# Mutations in a nanobody designed against a CENP-V/GFA domain protein

The target is a CENP-V/GFA domain-containing protein from Bradyrhizobium.

Target sequence: MTRLATCACGQLRVTCQGEPATVALCHCLECQKRTGSTYGVAAFFSRADVEPQGEAREYSRIGGSGSPVVFHFCPNCGSSVYWEPARMPDLVAVAVGAFADPDFPAPFVAVHKQRRHGWVADI

Starting nanobody, numbered sequentially along the chain: QWQLVESGGGLVQAGGSLRLSCTASGFSVSNSRMGWYRQTAGNEREWVAFISIDGLIEYADSVKGRFTISRDNAKNTVYLQMNSLKPEDTAVYYCAARPPSTLRISWGQGTPVTVSS

Predicted starting complex, target first:
Amino acid sequence: MTRLATCACGQLRVTCQGEPATVALCHCLECQKRTGSTYGVAAFFSRADVEPQGEAREYSRIGGSGSPVVFHFCPNCGSSVYWEPARMPDLVAVAVGAFADPDFPAPFVAVHKQRRHGWVADI
Amino acid sequence: QWQLVESGGGLVQAGGSLRLSCTASGFSVSNSRMGWYRQTAGNEREWVAFISIDGLIEYADSVKGRFTISRDNAKNTVYLQMNSLKPEDTAVYYCAARPPSTLRISWGQGTPVTVSS
Repeated sequence: MTRLATCACGQLRVTCQGEPATVALCHCLECQKRTGSTYGVAAFFSRADVEPQGEAREYSRIGGSGSPVVFHFCPNCGSSVYWEPARMPDLVAVAVGAFADPDFPAPFVAVHKQRRHGWVADI
Repeated sequence: QWQLVESGGGLVQAGGSLRLSCTASGFSVSNSRMGWYRQTAGNEREWVAFISIDGLIEYADSVKGRFTISRDNAKNTVYLQMNSLKPEDTAVYYCAARPPSTLRISWGQGTPVTVSS
């Protein structure tokens, strides 16, 4: 099975093979800032299964685990589509919303729940 | 063919120092994300140090202040200077590279470091 994630304008594309190894919902404040929303949802794939095309810029920061995360965003529309957590070097994270598929597999786990907005249901 | 060759590992007493080297062939360290990881038996690889493509240098909290990553572009080599070594630093150390044109990571074969008490 091949899944396609794109930025809002479509020029940054990421092809993912097979099923995600896991899907995680993160309430941390950095995920909130990155998405402009109340949490982020990421699908994690083996690095060998992920192929990006189009132009991306990189932004690096220290993640909640204390190791770097390298984000790839579209320079035209600003969408943050995929990122590389240094803590898990064999995995690549892809924004679940970038698949534009309401049937995408649900999060297996939710993390940093202490930062969850009180009106957001716990899962 | 892209290759990374680590060297400089060995046995050292606690409090000692080692300098690890990682020489690249087939691509340039100056334009690649370079890093060091370490692995103990039965555990996943742990990130140690990192140079991003945009020039950020970072260290894991457990090694900050004791380890220094650097590179020599003329020799196409990245170094990890490890000072004030502790027994918990015992691991196989791996150099990792990600050139800018791919998500593939090139790994070296690893160089063992043993720190005795």

All structures and binding effects described here are predicted by computation, and none is measured in the laboratory.

Variant 1. Following I105D, the binder–target complex shows greatly impaired predicted binding compared with the starting design, which serves as the reference. In the binder's CDR3 loop, I105 rests against target R47 and P89. With aspartate there, the nanobody cannot be placed reliably on the target. An acid might seem a natural partner for R47, but the site probably needs nonpolar surface against the proline ring and the arginine's carbon chain. I105 stays.

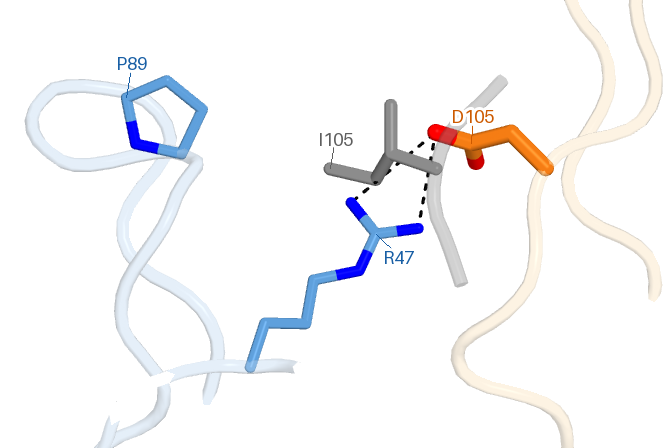
I105D beside target R47 and P89, with the old side chain in gray, the new one in orange and target residues in blue. Each close-up shows one of several predicted models, with close polar atoms joined by dashes; a bond that most other predictions lack is treated as absent in the text.

Variant 2. The effect of R104W on predicted binding is strongly positive. This CDR3 arginine only grazes target A48, and the tryptophan finds no lasting partner, so local contacts do not explain the gain. Elsewhere, binder D54 gains packing against target Y59 and a hydrogen bond to the S60 backbone, while binder F50 takes over from W47 in touching target A86. This variant becomes the reference.

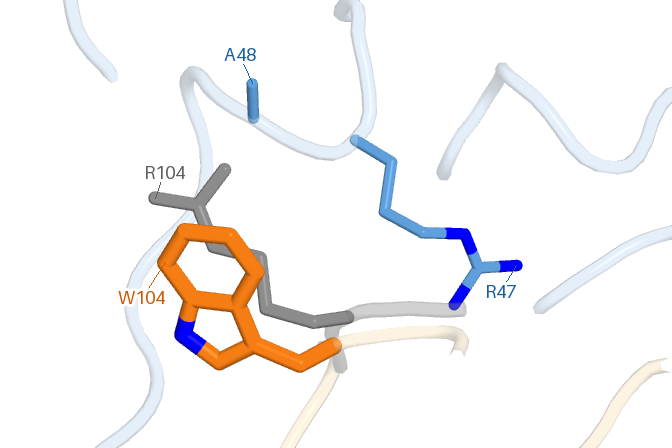
R104W shown with target R47 and A48.

Variant 3. Due to L103I, the modelled interaction is undermined. In CDR3, L103 fills a largely nonpolar patch formed by target V50, P52, Y82, E84 and V92, and its backbone hydrogen-bonds to target R47. Isoleucine keeps that bond but packs against only P52 and V92. Binder D54 also leaves target Y59 and S60, and binder R98 loses a salt bridge to target E58. Isoleucine branches closer to the backbone, which may fit poorly in this version of the loop. The reference is unchanged.

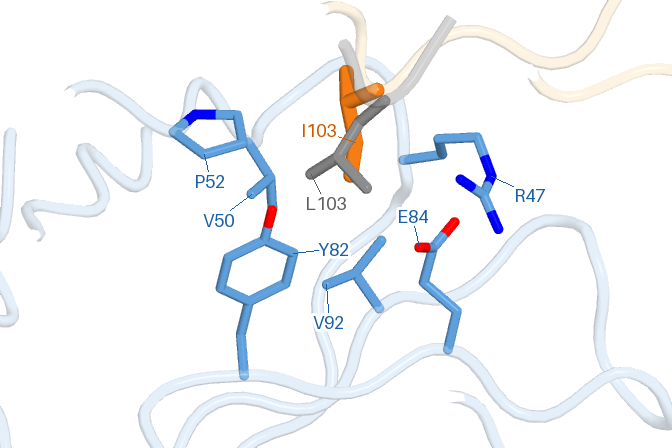
L103I among target R47, V50, P52, Y82, E84 and V92.

Variant 4. A quick pass on P100R, L103I and W104R, all in CDR3: together they seem to help predicted binding. Position 100 has no stable contact with the target before or after. I103 keeps the backbone hydrogen bond and all of leucine's packing partners except target V50. The restored R104 forms a salt bridge with target E51, which tryptophan cannot do. Elsewhere, binder R33 moves away from the like charge of target R47. This comparison cannot divide the credit, and all three mutations pass into the new reference.

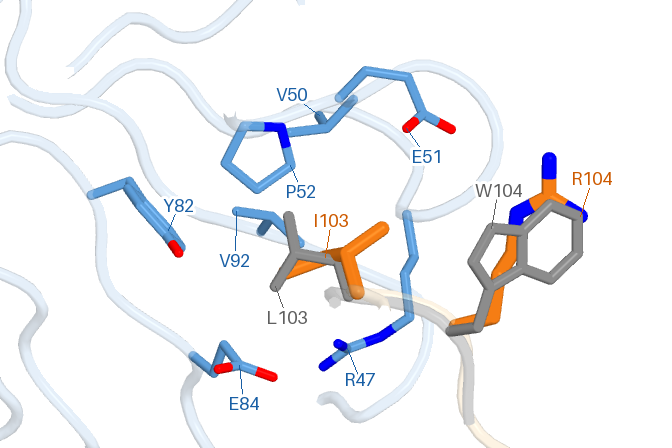
L103I and W104R with target R47, V50, E51, P52, Y82, E84 and V92.

Variant 5. R98N on the binder sends predicted binding far below the reference. R98, in CDR3, forms a salt bridge with target E84 despite lying near the positively charged target R47. The shorter, neutral asparagine scarcely reaches either residue. The salt bridge is apparently worth more than any relief from repulsion, and R98 is kept.

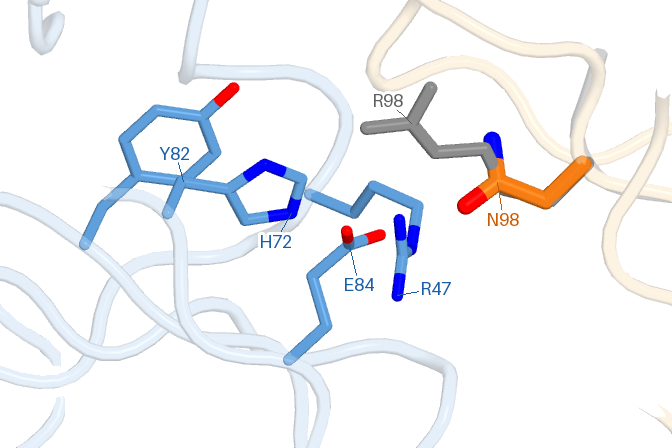
R98N near target R47, H72, Y82 and E84.

Variant 6. Here is the call for E58L on the binder: predicted binding is about flat. This CDR2 glutamate lies against target I62, whereas leucine touches target P68, and binder W47 picks up the I62 contact. With no salt bridge to lose, the position seems to exchange one modest packing contact for another. The reference keeps its glutamate.

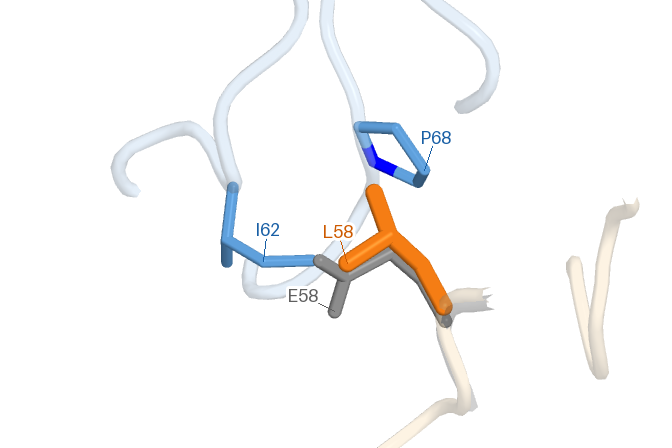
Binder mutation E58L beside target I62 and P68.

Variant 7. Following R98L, the complex shows severely impaired binding in the prediction. Leucine can lean on target R47 without charge repulsion, but it cannot pair with target E84. Binder W47 and F50 also lose target A86, and binder I105 loses target P89. A polar and a nonpolar replacement both fare badly, which points to the missing salt bridge as the shared cause. R98 stays.

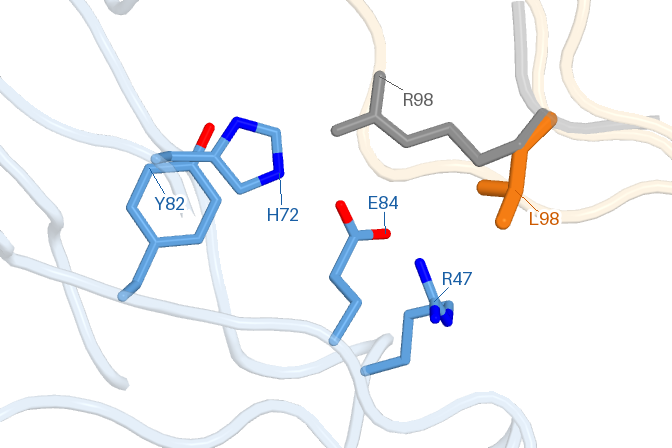
R98L shown with target R47, H72, Y82 and E84.

Variant 8. The effect of T102G on computed binding is strongly negative. T102 holds no steady contact with the target, and glycine merely brushes target P52. Its CDR3 neighbours change, however: I103 trades target E84 for R47, and I105 loses target P89. Glycine allows much more backbone freedom than threonine, so T102 may help hold the loop in shape. The threonine is retained.

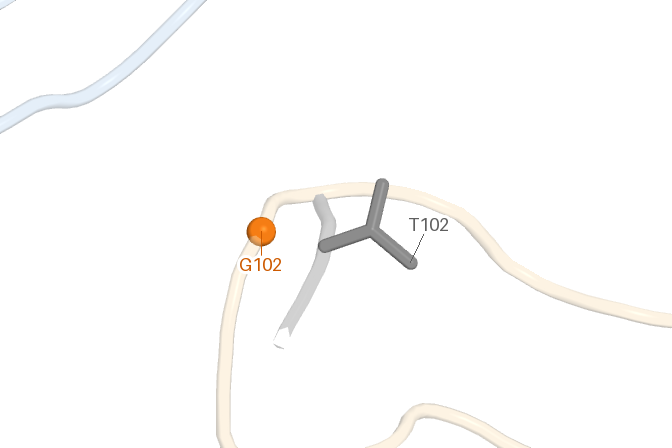
T102G, with no target residue near enough to be drawn.

Variant 9. Due to binder mutations E58V, I103E and R104F, the predicted interaction is badly undermined. No dependable model of the complex emerges, so only the old contacts can guide us. In the reference, binder E58 touches target I62, I103 occupies the nonpolar patch, and R104 pairs with target E51. Putting an acid into that patch beside target E84 is plausibly costly, as is removing the charge at 104, but the effects cannot be separated. None of the three is kept.

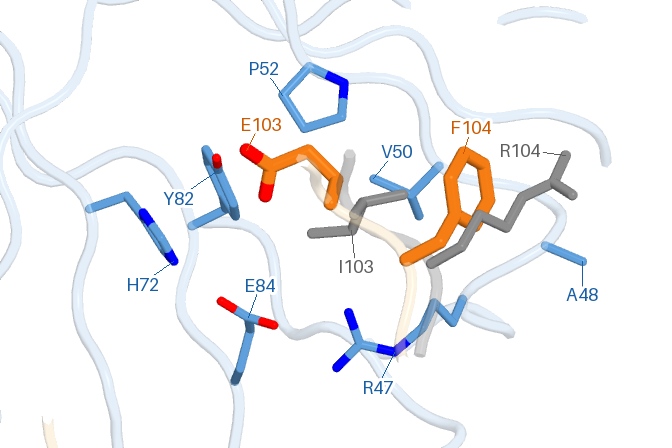
I103E and R104F with target R47, A48, V50, P52, H72, Y82 and E84.

Variant 10. A quick pass on F50N, R98Y and I105F: the combination seems to hurt predicted binding greatly. In CDR2, F50 covers target P68 and A86, while asparagine makes only glancing contact with P68. Y98 lies against target R47 and gives up the salt bridge to E84. F105 keeps isoleucine's partners, target R47 and P89. Variants 5 and 7 make the loss of R98 a likely contributor, though the other mutations may also matter. The reference stands.

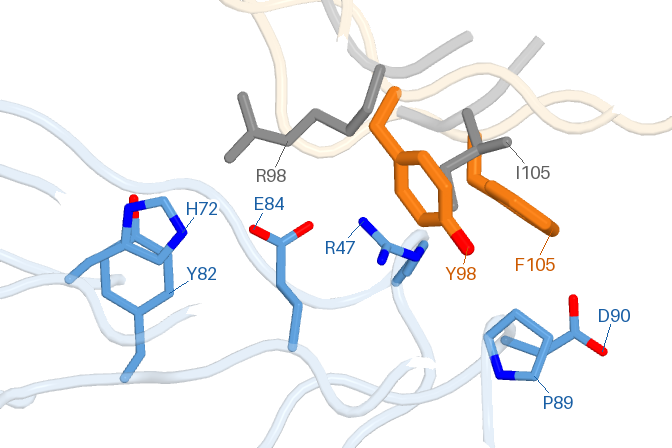
R98Y and I105F with target R47, H72, Y82, E84, P89 and D90.

Variant 11. With I105W on the binder, predicted binding is sharply down against the reference. Isoleucine fits against target R47 and P89, but the tryptophan variant has no trustworthy placement from which to read contacts. Its large double ring may be too bulky. Together with I105D, this suggests that both size and nonpolar character matter here, and I105 remains.

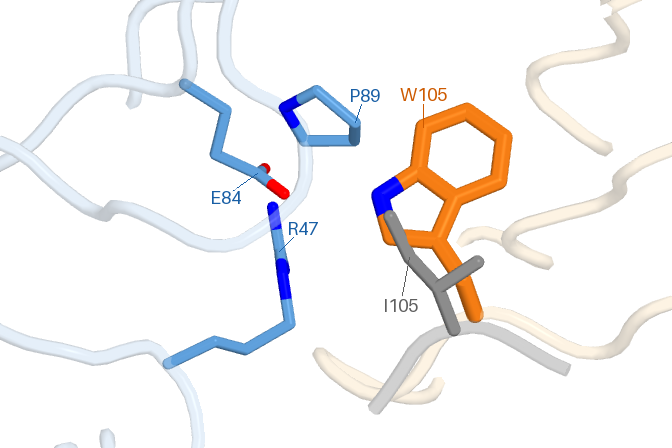
I105W near target R47, E84 and P89.

Variant 12. The call for R33K is that predicted binding is far down. In CDR1, R33 touches target V70 and forms a salt bridge with target E84. Lysine keeps V70 but pairs with target E58 instead, and binder F50 loses target A86. Preserving the positive charge is evidently not enough, so the shape or hydrogen-bonding geometry of the side chain may matter. Lysine is not adopted.

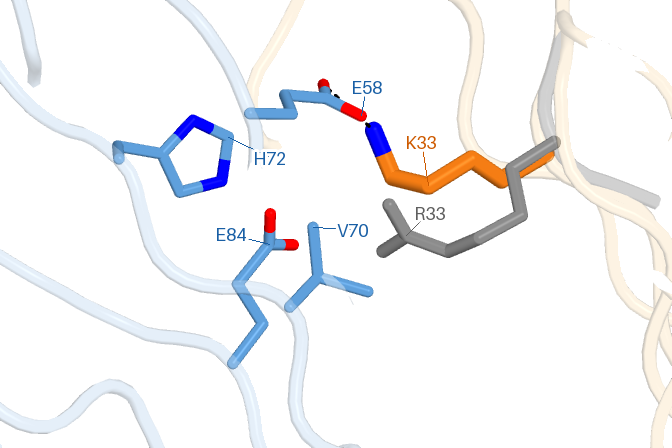
R33K with target E58, V70, H72 and E84.

Variant 13. Following I103L, the complex shows impaired predicted binding. Leucine keeps the backbone hydrogen bond to target R47 and the contacts with P52, Y82 and E84, gaining V50 but losing V92. Compare variant 3, where leucine is the better residue alongside binder P100 and W104. With R100 and R104 the preference reverses, so the surrounding loop probably decides which shape fits. I103 stays in the reference.

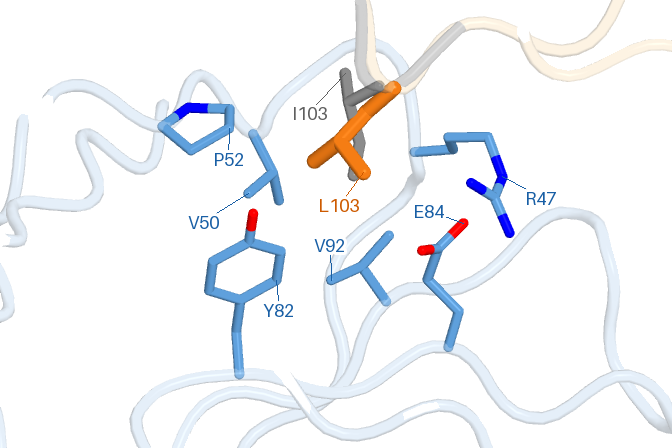
I103L among target R47, V50, P52, Y82, E84 and V92.

Variant 14. The effect of I103N on modelled binding is strongly negative. Asparagine makes hydrogen bonds to target R47 and the V50 backbone, but of isoleucine's packing partners it retains only P52, losing Y82, E84 and V92. A polar group must give up bonds to water when it enters an interface, so its new hydrogen bonds may do little to repay the lost packing. The reference is unchanged.

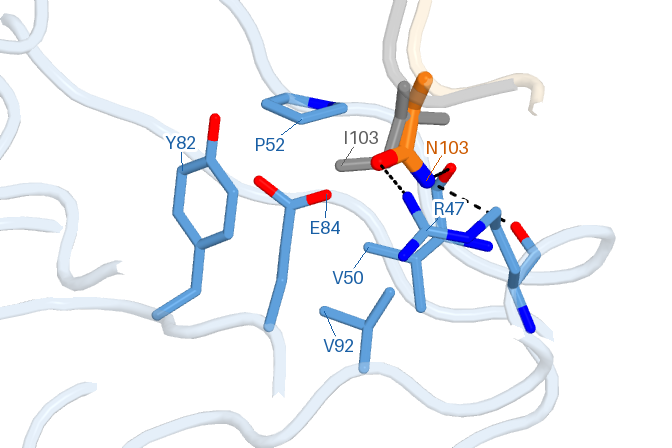
I103N shown with target R47, V50, P52, Y82, E84 and V92.

Variant 15. Due to N31D and R33E in CDR1 and L56I in CDR2, the computed interaction is heavily undermined, and the nanobody's position becomes uncertain. Neither N31 nor L56 has a lasting target contact in the reference, whereas R33 pairs with target E84. Reversing that charge near target E84 and E58 is the likeliest problem, although it is not tested alone. All three mutations are dropped.

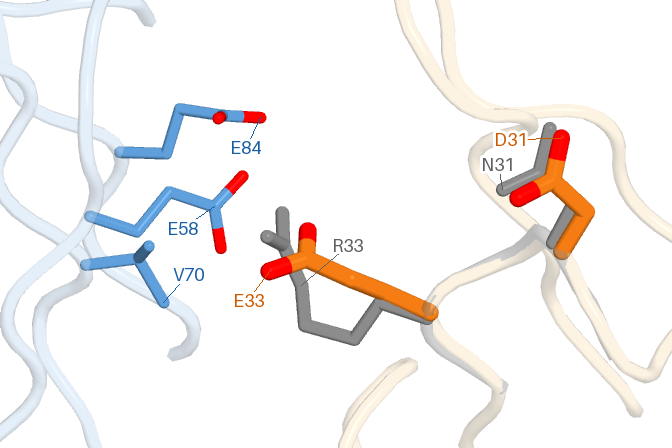
R33E and N31D laid onto the reference's pose, with target E58, V70 and E84.

Variant 16. A quick pass on R33H: it seems to help predicted binding. Histidine keeps the contact with target V70 and replaces the E84 salt bridge with a hydrogen bond to target E58. Binder L56 now settles against target S60, R61 and I62, while binder W47 loses target A86. Lysine also reaches target E58 and fares badly, so that partner alone cannot explain the gain. The compact ring may instead let CDR2 sit closer. This variant becomes the reference.

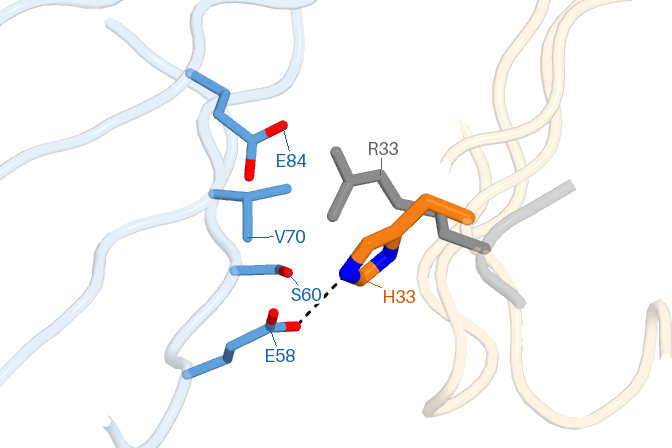
R33H with target E58, S60, V70 and E84.

Variant 17. I103Y on the binder leaves predicted binding down against the reference. Tyrosine preserves the backbone hydrogen bond to target R47 and the contacts with P52, Y82 and V92. It adds packing against R47 and V50 but loses E84. Touching more residues does not guarantee a better fit, and the rigid ring may be too large for this patch. I103 is kept.

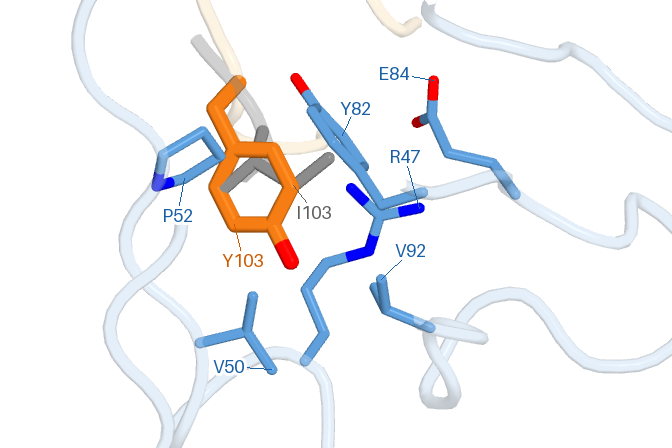
I103Y among target R47, V50, P52, Y82, E84 and V92.

The best design overall is variant 16. It differs from the start by R33H, P100R and L103I, and its predicted binding is far better, with a confidently modelled interface.

Final sequence: QWQLVESGGGLVQAGGSLRLSCTASGFSVSNSHMGWYRQTAGNEREWVAFISIDGLIEYADSVKGRFTISRDNAKNTVYLQMNSLKPEDTAVYYCAARPRSTIRISWGQGTPVTVSS

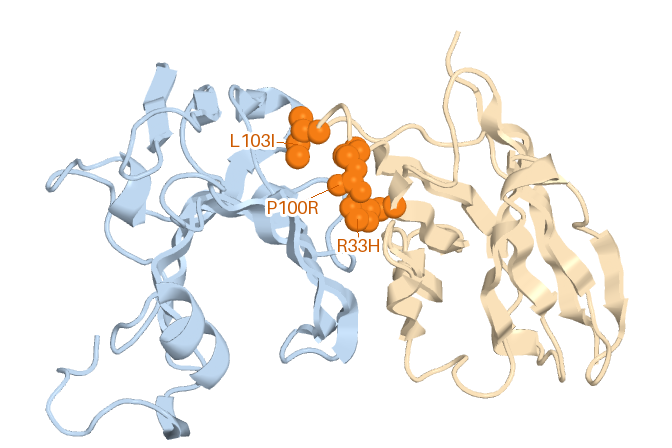
The whole final complex, with the target in pale blue, the binder in pale orange and the side chains that differ from the start as orange spheres.

Against this target, the predictions favor a CDR3 that combines medium-sized nonpolar side chains with well-placed positive charges. Binder position 103 covers target P52, Y82, E84 and V92, with isoleucine preferred in the final loop, and I105 lies against target R47 and P89. Binder R98 forms salt bridges with target E58 and E84, and R104 pairs with target E51, although tryptophan does better at 104 in the starting loop. T102 is favored despite having no steady contact, while the separate contribution of R100 remains unclear.

Outside CDR3, the predictions favor histidine at binder position 33, against target V70 and E58. The best design also places L56 along target S60 to I62, and the aromatic Y37, W47, F50 and W107 over target S67, P68, A86 and P89, though none of these is mutated alone. Binder position 58 accepts either glutamate or leucine. The predictions argue against replacing R98, or introducing lysine at 33, glycine at 102, asparagine or tyrosine at 103, and aspartate or tryptophan at 105. Acids at 33 and 103 are probably best avoided too.